# Design review: a helical minibinder against a bacterial Dps family protein

## The surface being covered

The binder covers a largely helical patch of the target, running from one helix across to another and on to the end of the chain. The patch is mostly greasy, with exposed aromatic rings and small aliphatic side chains, but charged residues dot its rim. Dps proteins are best known for storing iron and protecting DNA in stressed bacteria.

Target, a Dps family protein: METVKKMNSYLADLAVMNVKLHNLHWNVVGKQFVSIHKFTEELYEDLFEKYDAVAEELKMLGEIPASTMVEYLKITDVKEESPRAFTVEEVLDHLVSDLNILKTKALHIRKSASEEDSFAVANMMEDHSSEYNKNLWFLKAMLAA

Starting binder, a 63-residue minibinder: MLNPDDIDKMNDDELLELLREMKDRLGTSEKDKDKMFLAIKIVGDPEVARKLYYKFEEYFANQ

Folding the sequences together gives this model.
Amino acid sequence: METVKKMNSYLADLAVMNVKLHNLHWNVVGKQFVSIHKFTEELYEDLFEKYDAVAEELKMLGEIPASTMVEYLKITDVKEESPRAFTVEEVLDHLVSDLNILKTKALHIRKSASEEDSFAVANMMEDHSSEYNKNLWFLKAMLAA
Amino acid sequence: MLNPDDIDKMNDDELLELLREMKDRLGTSEKDKDKMFLAIKIVGDPEVARKLYYKFEEYFANQ
């Protein structure tokens, strides 16, 4: 099912983002460390809830979700970073890039789910996309300020 | 009444109260208030922080 394949691709991104956000969370440097540390923490908590919710929707569709790191790394479009120091601007740029990947996949699932009358999935993706739009606007406002 | 032009003089509790007033006036969420607080702390510079506060106000007023 086209929607199921897209959901597994998105699930892999969410899983890899958890690890990537912890790298950024631990390794950001600068006077704004505490605020970025907290911002990335809230983001990885939010994305981990989405990760669980997407996997549970796959289960409700009668599927076994992709659930190993080997499979996630094979299918993710999120680019990992080597552990290193990151400036605040580098962290913000990574967040913009990665949330755009997540948003794009959420919108592709929404379209496929809507065409298949999978309205619970489509509604979840609308909610995810709305949250990504808001987060991206916050990030872009911070970078342009 | 807290004035956003005085952000440079506010401690964290005052900034949170300023943002709570916006939240109540514009009907945003507690989660949005917390994200705005962190964003203002992340940018740090008072001129940038004031500009960012007003960008947030404009955004939520148009929702």
């Amino acid at each position: 099912m086209e929607t199921v394949k897209k959901m597994n691709s998105y699930l892999a991104d969410l899983a890899v983002m958890n690890v990537k956000l912890h790298n950024l969370h631990w390794n950001v440097v600068g006077k704004q460390f505490v605020s970025i540390h907290k911002f990335t923490e809230e983001l990885y908590e939010d994305l981990f809830e989405k990760y669980d919710a997407v996997a549970e929707e796959l289960k409700m569709l009668g599927e076994i979700p992709a659930s190993t790191m080997v499979e996630y790394l094979k299918i993710t479009d999120v680019k990992e970073e080597s552990p290193r120091a990151f400036t605040v601007e580098e962290v913000l740029d990574h967040l913009v890039s990665d949330l755009n990947i997540l948003k794009t996949k959420a919108l592709h699932i929404r379209k496929s789910a809507s065409e298949e009358d999978s309205f619970a999935v489509a509604n979840m993706m609308e909610d995810h996309s709305s949250e990504y739009n808001k987060n991206l606007w916050f990030l872009k406002a911070m970078l342009a300020a | 009444m807290l004035n956003p032009d005085d952000i440079d003089k506010m401690n964290d509790d005052e900034l949170l109260e300023l943002l709570r007033e916006m939240k109540d006036r514009l009907g945003t969420s507690e989660k949005d208030k917390d994200k705005m607080f962190l964003a203002i702390k992340i940018v740090g510079d008072p001129e940038v922080a004031r500009k960012l506060y007003y960008k947030f106000e404009e955004y939520f007023a148009n929702q």

Everything here, structures and binding effects alike, is computed; nothing has been measured.

Two binder helices make the contact. From helix 2, the binder's Ile42 rests on target Ser35, Ile36, Phe39 and Met142, while Leu38, Ala39 and Val43 fill in around it. Nearer the rim, binder Lys31 pairs with target Asp46 and Glu131, and binder Asp32 with target Lys134. From helix 3, the binder's Lys55, Phe56 and Tyr59 lie against target Trp137, Phe60 reaches target Phe138, and Val48 meets Ala145, the last target residue shown. This design is the first incumbent.

## The greasy center of helix 2

The first variant carries isoleucine 42 to glutamate. It is predicted to associate with the target far less readily than the incumbent, which stays in place. Ile42 sits in the middle of the binder's helix 2 contact, against target Ser35, Ile36, Phe39 and Met142. The model does not place the glutamate variant reliably enough to read new contacts. A likely reason is charge: glutamate brings a negative group to a mostly nonpolar site.

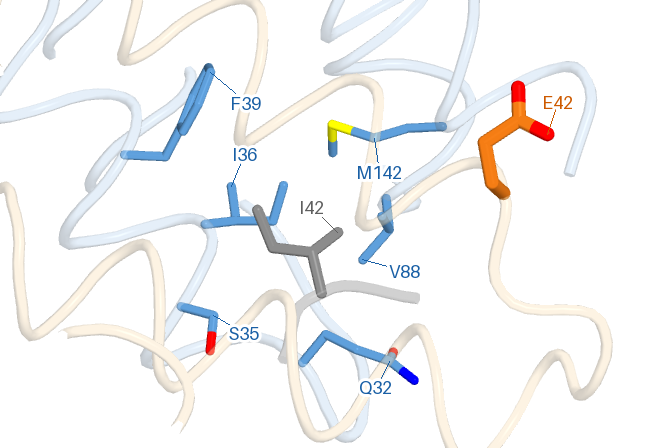
Close-up of isoleucine 42 to glutamate laid onto the earlier design's pose, with the old side chain gray, the new one orange, and target residues including Ser35, Ile36, Phe39 and Met142 blue. Throughout, dashed lines are the polar contacts of just the one model drawn; the text follows the consensus of the predictions, so the two can differ.

## Helix 3 beside the tryptophan

The next variant changes lysine 55 to methionine. With it introduced, the predicted affinity of the binder falls, and the incumbent is kept. Lys55 lies along target Trp137 from helix 3. No dependable placement emerges for the methionine, so the contacts do not explain the loss. Methionine is a greasy side chain that could in principle suit this neighborhood, which makes the result hard to account for.

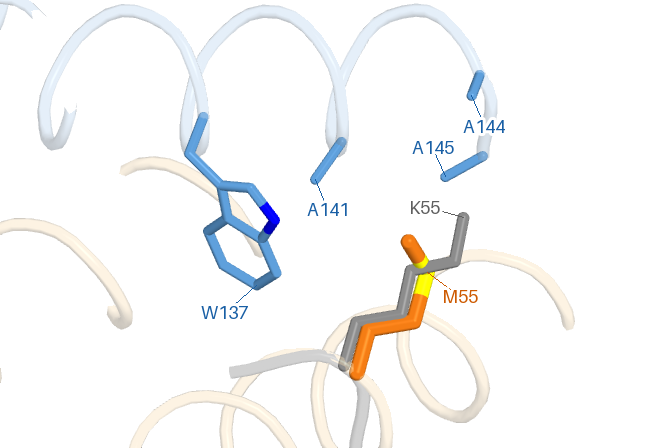
Close-up of lysine 55 to methionine, with target residues Trp137, Ala141, Ala144 and Ala145.

At the same position, lysine 55 to arginine keeps the positive charge. The modelled complex is much weaker, and the incumbent remains. The lysine's contact with target Trp137 is again the one at stake, and the arginine's own contacts cannot be read with confidence. Since charge is conserved, the larger, differently shaped head group may be what fits poorly, though nothing in the model confirms it.

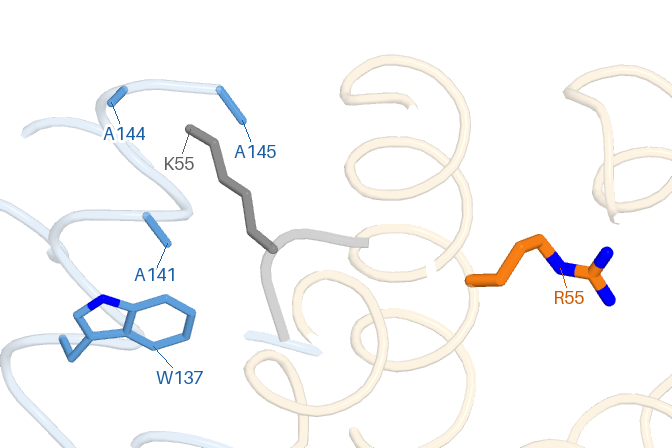
Close-up of lysine 55 to arginine laid onto the earlier design's pose, with target residues Trp137, Ala141, Ala144 and Ala145.

## Grouped substitutions across both helices

One variant combines isoleucine 42 to leucine, valine 43 to leucine and tyrosine 59 to histidine. The verdict is strongly detrimental by prediction, so none of the three is carried forward. In the incumbent, Ile42 covers target Ser35, Ile36, Phe39 and Met142, Val43 touches Met142, and Tyr59 lies on Trp137. The variant has no trustworthy placement. The two leucines stay nonpolar, whereas histidine is more polar than tyrosine, which may hurt beside the tryptophan; the group does not show which change matters.

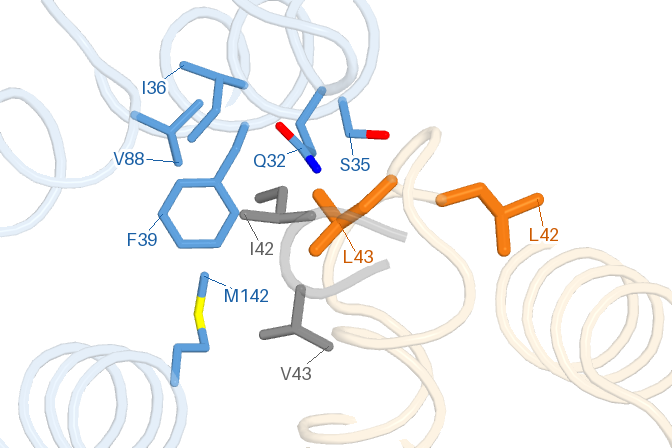
Close-up of isoleucine 42 to leucine and valine 43 to leucine laid onto the earlier design's pose, with target residues including Ser35, Ile36, Phe39 and Met142.

Another variant joins lysine 31 to asparagine, aspartate 32 to leucine and methionine 36 to phenylalanine. It is expected to associate far less readily than the incumbent, which stands. Before the change, binder Lys31 forms salt bridges with target Asp46 and Glu131, Asp32 forms one with Lys134, and Met36 rests on Phe138. The new contacts are unresolved. Both charged residues become neutral, so lost charge pairing is a plausible contributor, but the three effects cannot be separated.

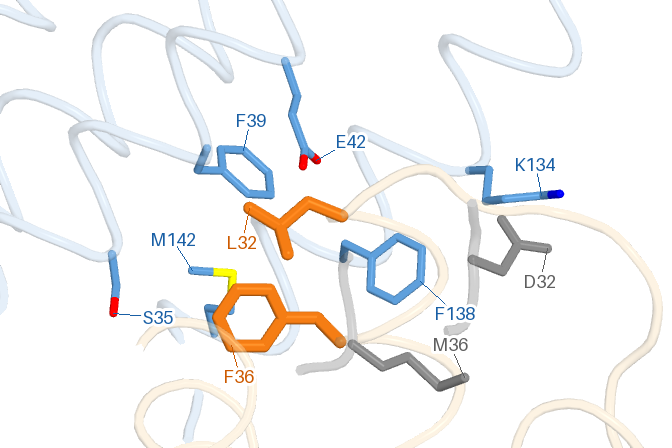
Close-up of methionine 36 to phenylalanine and aspartate 32 to leucine laid onto the earlier design's pose, with target residues including Phe39, Lys134, Phe138 and Met142.

The next set is aspartate 32 to glutamate, lysine 41 to glutamine and lysine 55 to arginine. With these introduced, the predicted affinity drops sharply, and the incumbent holds. Asp32 pairs with target Lys134, Lys41 only grazes Gln32 and Ser35, and Lys55 lies on Trp137. The model gives no reliable view of the replacements. Arginine at 55 is already strongly unfavorable alone, so it may account for much of this loss; what glutamate 32 does by itself remains open.

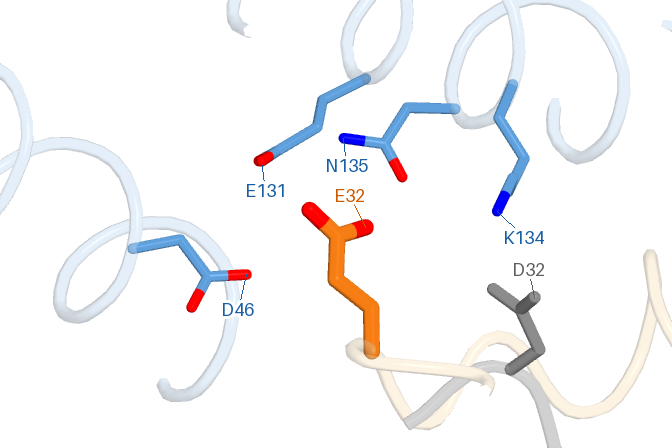
Close-up of aspartate 32 to glutamate laid onto the earlier design's pose, with target residues Asp46, Glu131, Lys134 and Asn135.

A further variant brings together lysine 35 to arginine, phenylalanine 56 to serine and tyrosine 59 to isoleucine. The modelled complex is much weaker, and the incumbent is retained. Lys35 hydrogen-bonds to target Asn135 and rests on Phe138; Phe56 spans Trp137 and Phe138; Tyr59 meets Trp137. No new contact can be trusted here. Two aromatic rings disappear from beside the target's own rings, a probable cost, though the arginine's share is unknown.

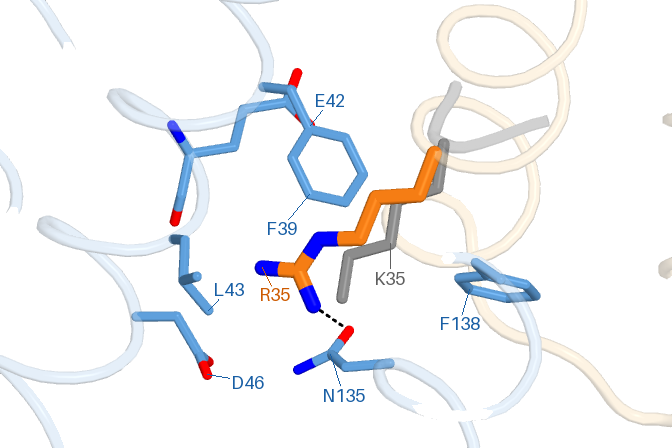
Close-up of lysine 35 to arginine, with target residues including Phe39, Glu42, Asn135 and Phe138.

## Tyrosine 59 on its own

This variant changes only tyrosine 59 to valine. The verdict is detrimental, as computed, and tyrosine stays. Valine still touches target Trp137, as tyrosine does. Elsewhere, binder Leu38 gains contact with target Ser35 and Val43 with Ala145, while binder Asp34 comes close to target Glu42, a like charge. The simplest inference is that a small aliphatic side chain covers the tryptophan less well than an aromatic ring.

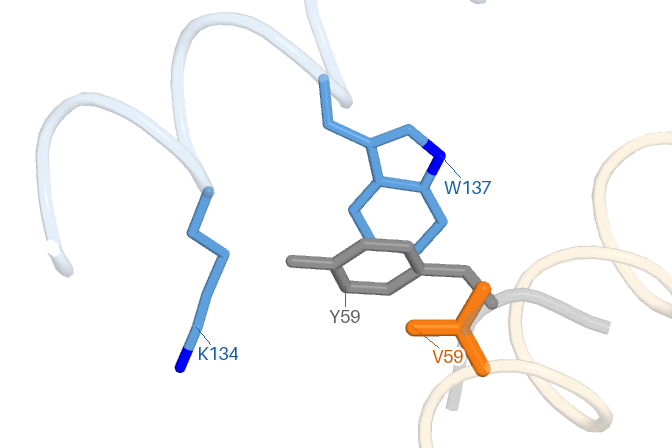
Close-up of tyrosine 59 to valine, with target residues Lys134 and Trp137.

## The rim and the outer end of helix 3

Here aspartate 32 to asparagine, alanine 39 to arginine and phenylalanine 60 to leucine arrive together. The variant is predicted to associate far less readily than the incumbent, which is unchanged. Asp32 has its salt bridge with target Lys134, Ala39 sits against Met142, and Phe60 against Phe138. The replacements have no dependable placement. Placing a large charged arginine where a small alanine meets a nonpolar side chain is one likely problem, but the trial does not isolate it.

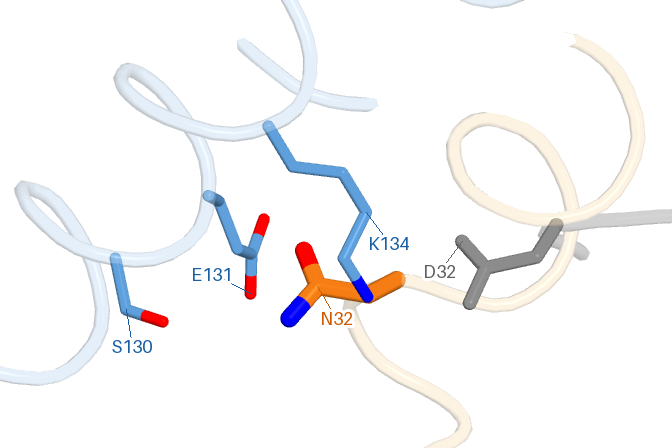
Close-up of aspartate 32 to asparagine laid onto the earlier design's pose, with target residues Ser130, Glu131 and Lys134.

## Position 48 and the end of the target chain

The variant carries valine 48 to arginine, near the start of helix 3. With it introduced, the predicted affinity rises by a large margin, so arginine 48 is carried forward in a new incumbent. Valine only rests on target Ala145. Arginine keeps that contact, and its side chain also hydrogen-bonds to the backbone of target Met142 and Ala145. The gain plausibly comes from this polar reach, which valine's side chain lacks.

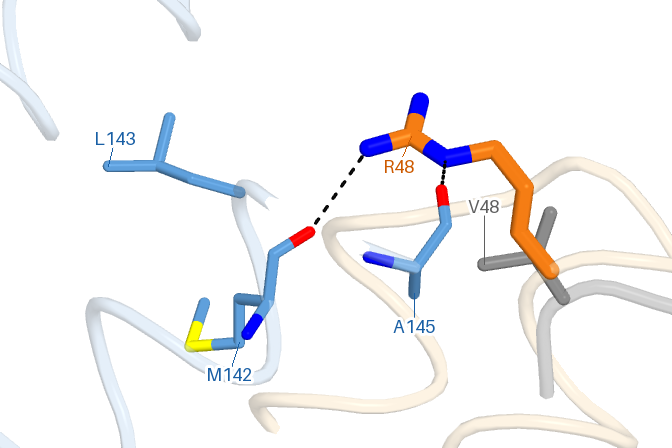
Close-up of valine 48 to arginine, with target residues Met142, Leu143 and Ala145.

## Alanine 39, glycine 44 and their helix 3 neighbors

Working from the arginine 48 design, the next variant changes alanine 39 to methionine. The modelled complex is much weaker, and alanine is kept. The contact actually widens: alanine touches only target Met142, while methionine reaches Phe39, Phe138, Leu139 and Met142. However, binder Arg48 loses its hydrogen bond to the backbone of Met142. The larger side chain may disturb the fit around it, so more contact does not mean a better prediction.

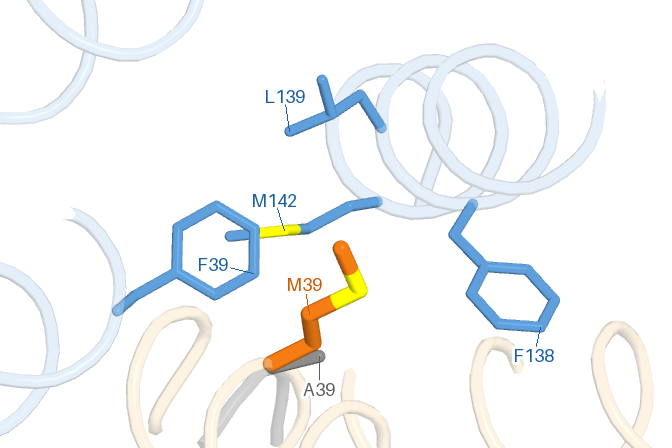
Close-up of alanine 39 to methionine, with target residues Phe39, Phe138, Leu139 and Met142.

Next, alanine 39 to methionine is combined with glycine 44 to aspartate and lysine 55 to methionine. The verdict is strongly detrimental, again by prediction, and nothing is carried forward. Ala39 sits on target Met142, loop residue Gly44 has no lasting target contact, and Lys55 now makes only marginal contact with Trp137, Ala141 and Ala144. The new side chains are not placed reliably. Methionine 39 is costly alone in this background, but the effects of the others are not separable here.

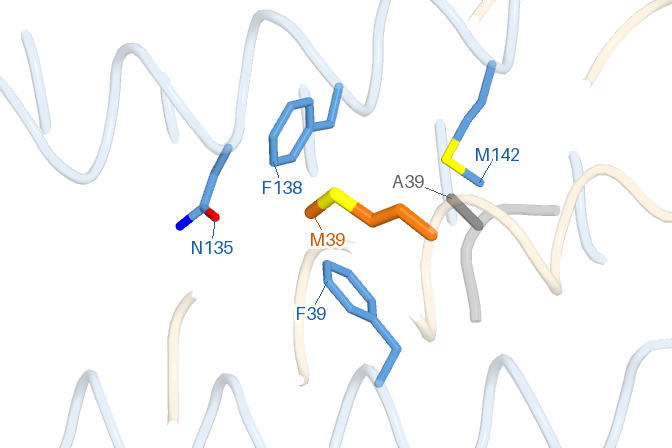
Close-up of alanine 39 to methionine in the combined variant, with target residues Phe39, Asn135, Phe138 and Met142.

Glycine 44 to aspartate is then tested alone. The variant is expected to associate far less readily than the incumbent, and glycine remains. Glycine makes no steady contact with the target, whereas aspartate touches target Lys31 and Gln32 and forms a salt bridge with that lysine. The visible contacts therefore do not explain the loss. Glycine's unusual backbone flexibility may matter in this loop.

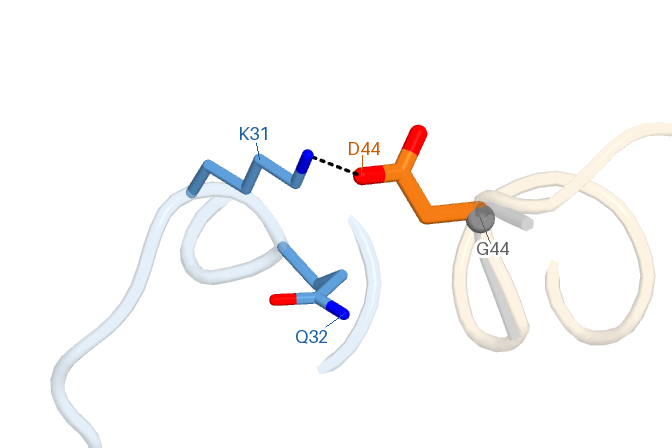
Close-up of glycine 44 to aspartate, with target residues Lys31 and Gln32.

The following variant pairs alanine 39 to methionine and glycine 44 to aspartate with phenylalanine 56 to leucine. With all three introduced, the predicted affinity falls steeply, and the incumbent stays. Ala39 meets target Met142, Gly44 meets nothing steadily, and Phe56 covers Trp137 and Phe138. The model leaves the new contacts unsettled. Aspartate 44 is already strongly unfavorable alone, so it may weigh on this group too.

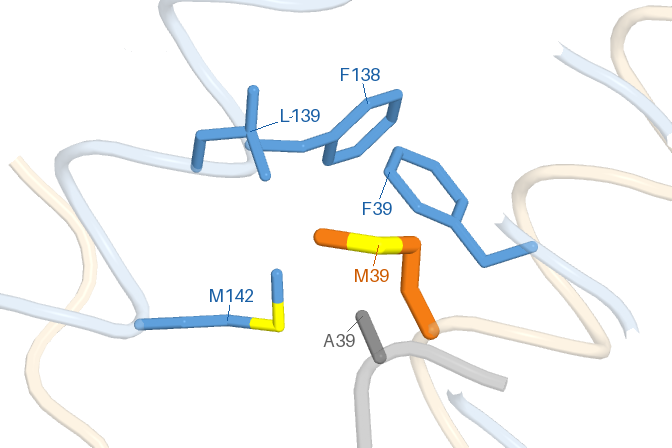
Close-up of alanine 39 to methionine in this variant, with target residues Phe39, Phe138, Leu139 and Met142.

Phenylalanine 56 to leucine is also tried by itself. The modelled complex is much weaker, so phenylalanine is retained. That ring lies on target Trp137 and Phe138, and the leucine has no trustworthy placement to compare. With its neighbors unchanged, the smaller, non-aromatic leucine probably fills the space less well.

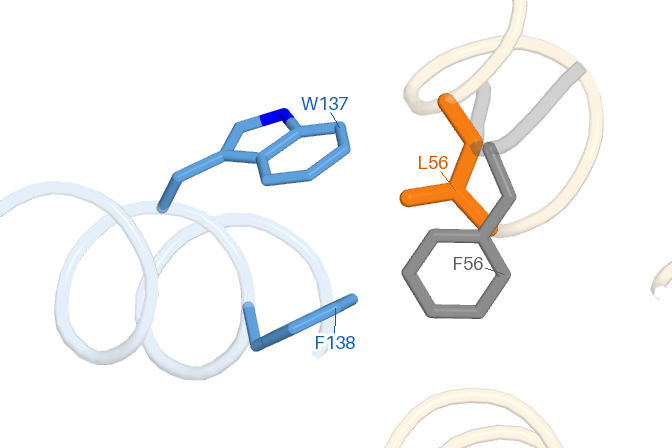
Close-up of phenylalanine 56 to leucine, with target residues Trp137 and Phe138.

Now alanine 39 to methionine, lysine 55 to methionine and phenylalanine 56 to leucine come together, with glycine 44 left alone. The verdict is beneficial, as predicted, and all three join arginine 48 in the new incumbent. Methionine 39 rests on target Phe138 and Met142, methionine 55 on Ala141 and Ala145, and leucine 56 on Phe138. Binder Tyr59 adds contact with Phe138, and the side chain of Lys51 hydrogen-bonds to the backbone of Ala144. In exchange, Lys35 loses its hydrogen bond to Asn135, Met36 its contact with Phe138, and Leu52 its contact with Met142. The smaller leucine may make room for the larger methionine 39, but credit belongs to the set.

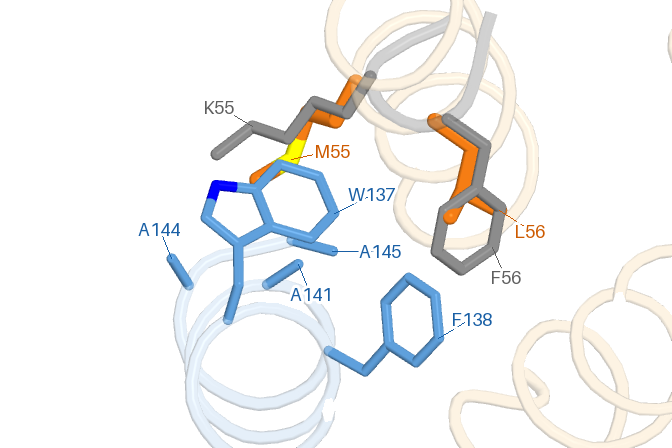
Close-up of lysine 55 to methionine and phenylalanine 56 to leucine, with target residues Trp137, Phe138, Ala141, Ala144 and Ala145.

## Tyrosine 59 in the repacked interface

This variant changes tyrosine 59 to phenylalanine. The verdict is inconsequential: predicted binding is about the same, and the incumbent keeps its tyrosine. Both side chains lie against target Trp137 and Phe138. As the two differ only by a hydroxyl group, that group appears to contribute little, while the ring preserves the contact.

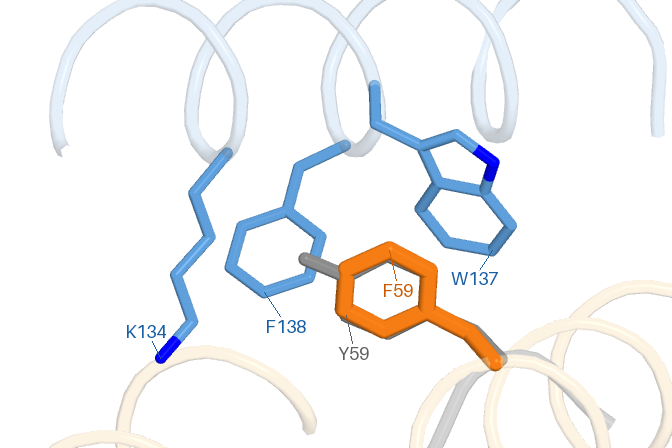
Close-up of tyrosine 59 to phenylalanine, with target residues Lys134, Trp137 and Phe138.

## Methionine 55 against the alanines

The next substitution is methionine 55 to glutamine. The variant is predicted to associate far less readily than the incumbent, which is kept. Methionine sits firmly on target Ala141 and Ala145; glutamine manages only a marginal touch on Trp137 and Ala141. The two are similar in length, so polarity is the likely difference: glutamine's amide gains little from small nonpolar side chains.

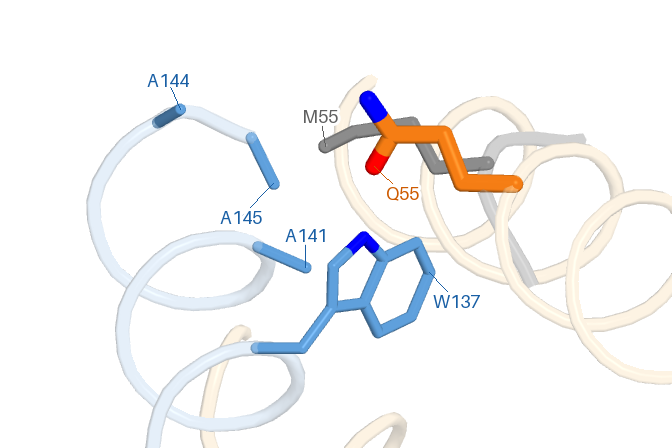
Close-up of methionine 55 to glutamine, with target residues Trp137, Ala141, Ala144 and Ala145.

## Helix 2 and leucine 52 together

This variant combines leucine 38 to proline, isoleucine 42 to lysine and leucine 52 to phenylalanine. With them introduced, the predicted affinity falls by a large margin, and the incumbent stands. Leu38 covers target Ser35, Lys38 and Phe39; Ile42 rests on Ser35, Ile36, Phe39 and Met142, with its backbone hydrogen-bonded to Gln32; Leu52 meets Ala141. The new arrangement is not resolved. Proline tends to disrupt helices, a likely cost at position 38, but the three changes cannot be told apart.

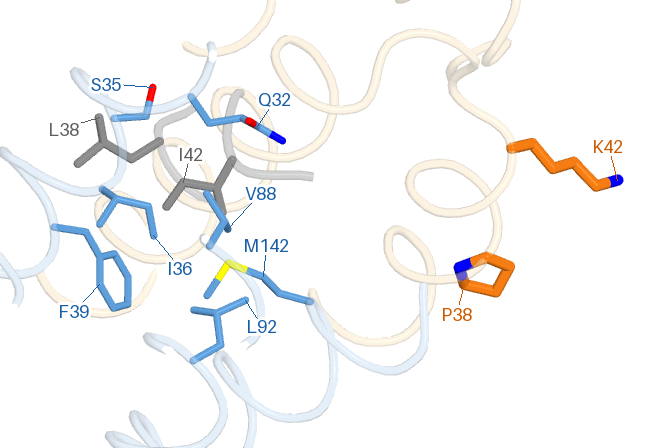
Close-up of isoleucine 42 to lysine and leucine 38 to proline laid onto the earlier design's pose, with target residues including Ser35, Ile36, Phe39 and Met142.

## The design that stands

The best design overall carries methionine 39, arginine 48, methionine 55 and leucine 56, and is predicted to bind far better than the starting binder.

Final binder: MLNPDDIDKMNDDELLELLREMKDRLGTSEKDKDKMFLMIKIVGDPERARKLYYMLEEYFANQ

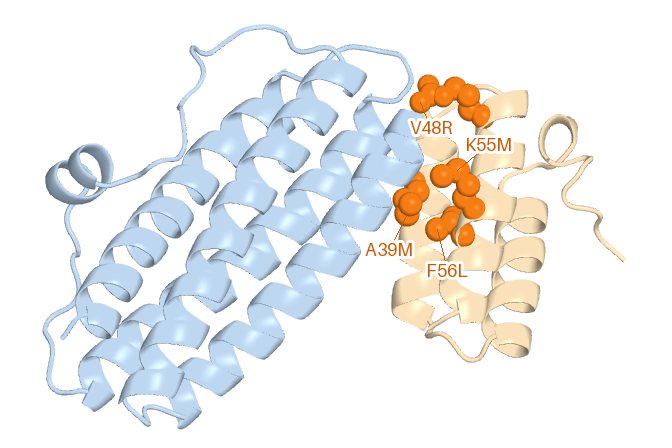
The whole final complex, with the target pale blue, the binder pale orange, and the side chains that differ from the start shown as orange spheres.

## What this target wants from a binder

The predictions favor a nonpolar core on helix 2. Binder Ile42 is central, against target Ser35, Ile36, Phe39 and Met142; glutamate there is strongly unfavorable alone, while leucine and lysine are tested only in losing groups. Leu38 and Val43 support it, and proline at 38 is best avoided, with the caution that it is never tried alone.

At the end of the target chain, the favored side chain at position 48 is one that reaches the backbone of Met142 and Ala145 through hydrogen bonds, as arginine does. This is the clearest single gain.

Positions 39, 55 and 56 need to be designed together. Methionine, methionine and leucine work as a set in the arginine 48 background, yet methionine 39 and leucine 56 each lose alone there, and methionine 55 loses alone in the starting design. Once the set is in place, position 55 favors a nonpolar side chain over glutamine. Arginine at 55 loses in the starting design.

Position 59 wants an aromatic ring for target Trp137 and Phe138: tyrosine and phenylalanine are about equal, and valine is worse. Phe60 also faces Phe138, but its replacement by leucine is tested only in a group.

At the rim, the final model pairs binder Asp32 with target Lys134 and binder Lys35 with target Glu42. Keeping those charges is prudent rather than proven, since every change at either position comes with others. Glycine 44 is best left alone, because aspartate there is predicted to cost a great deal despite its new salt bridge. The broader lesson is to judge a substitution by how the whole interface settles around it, not by the number of contacts it adds.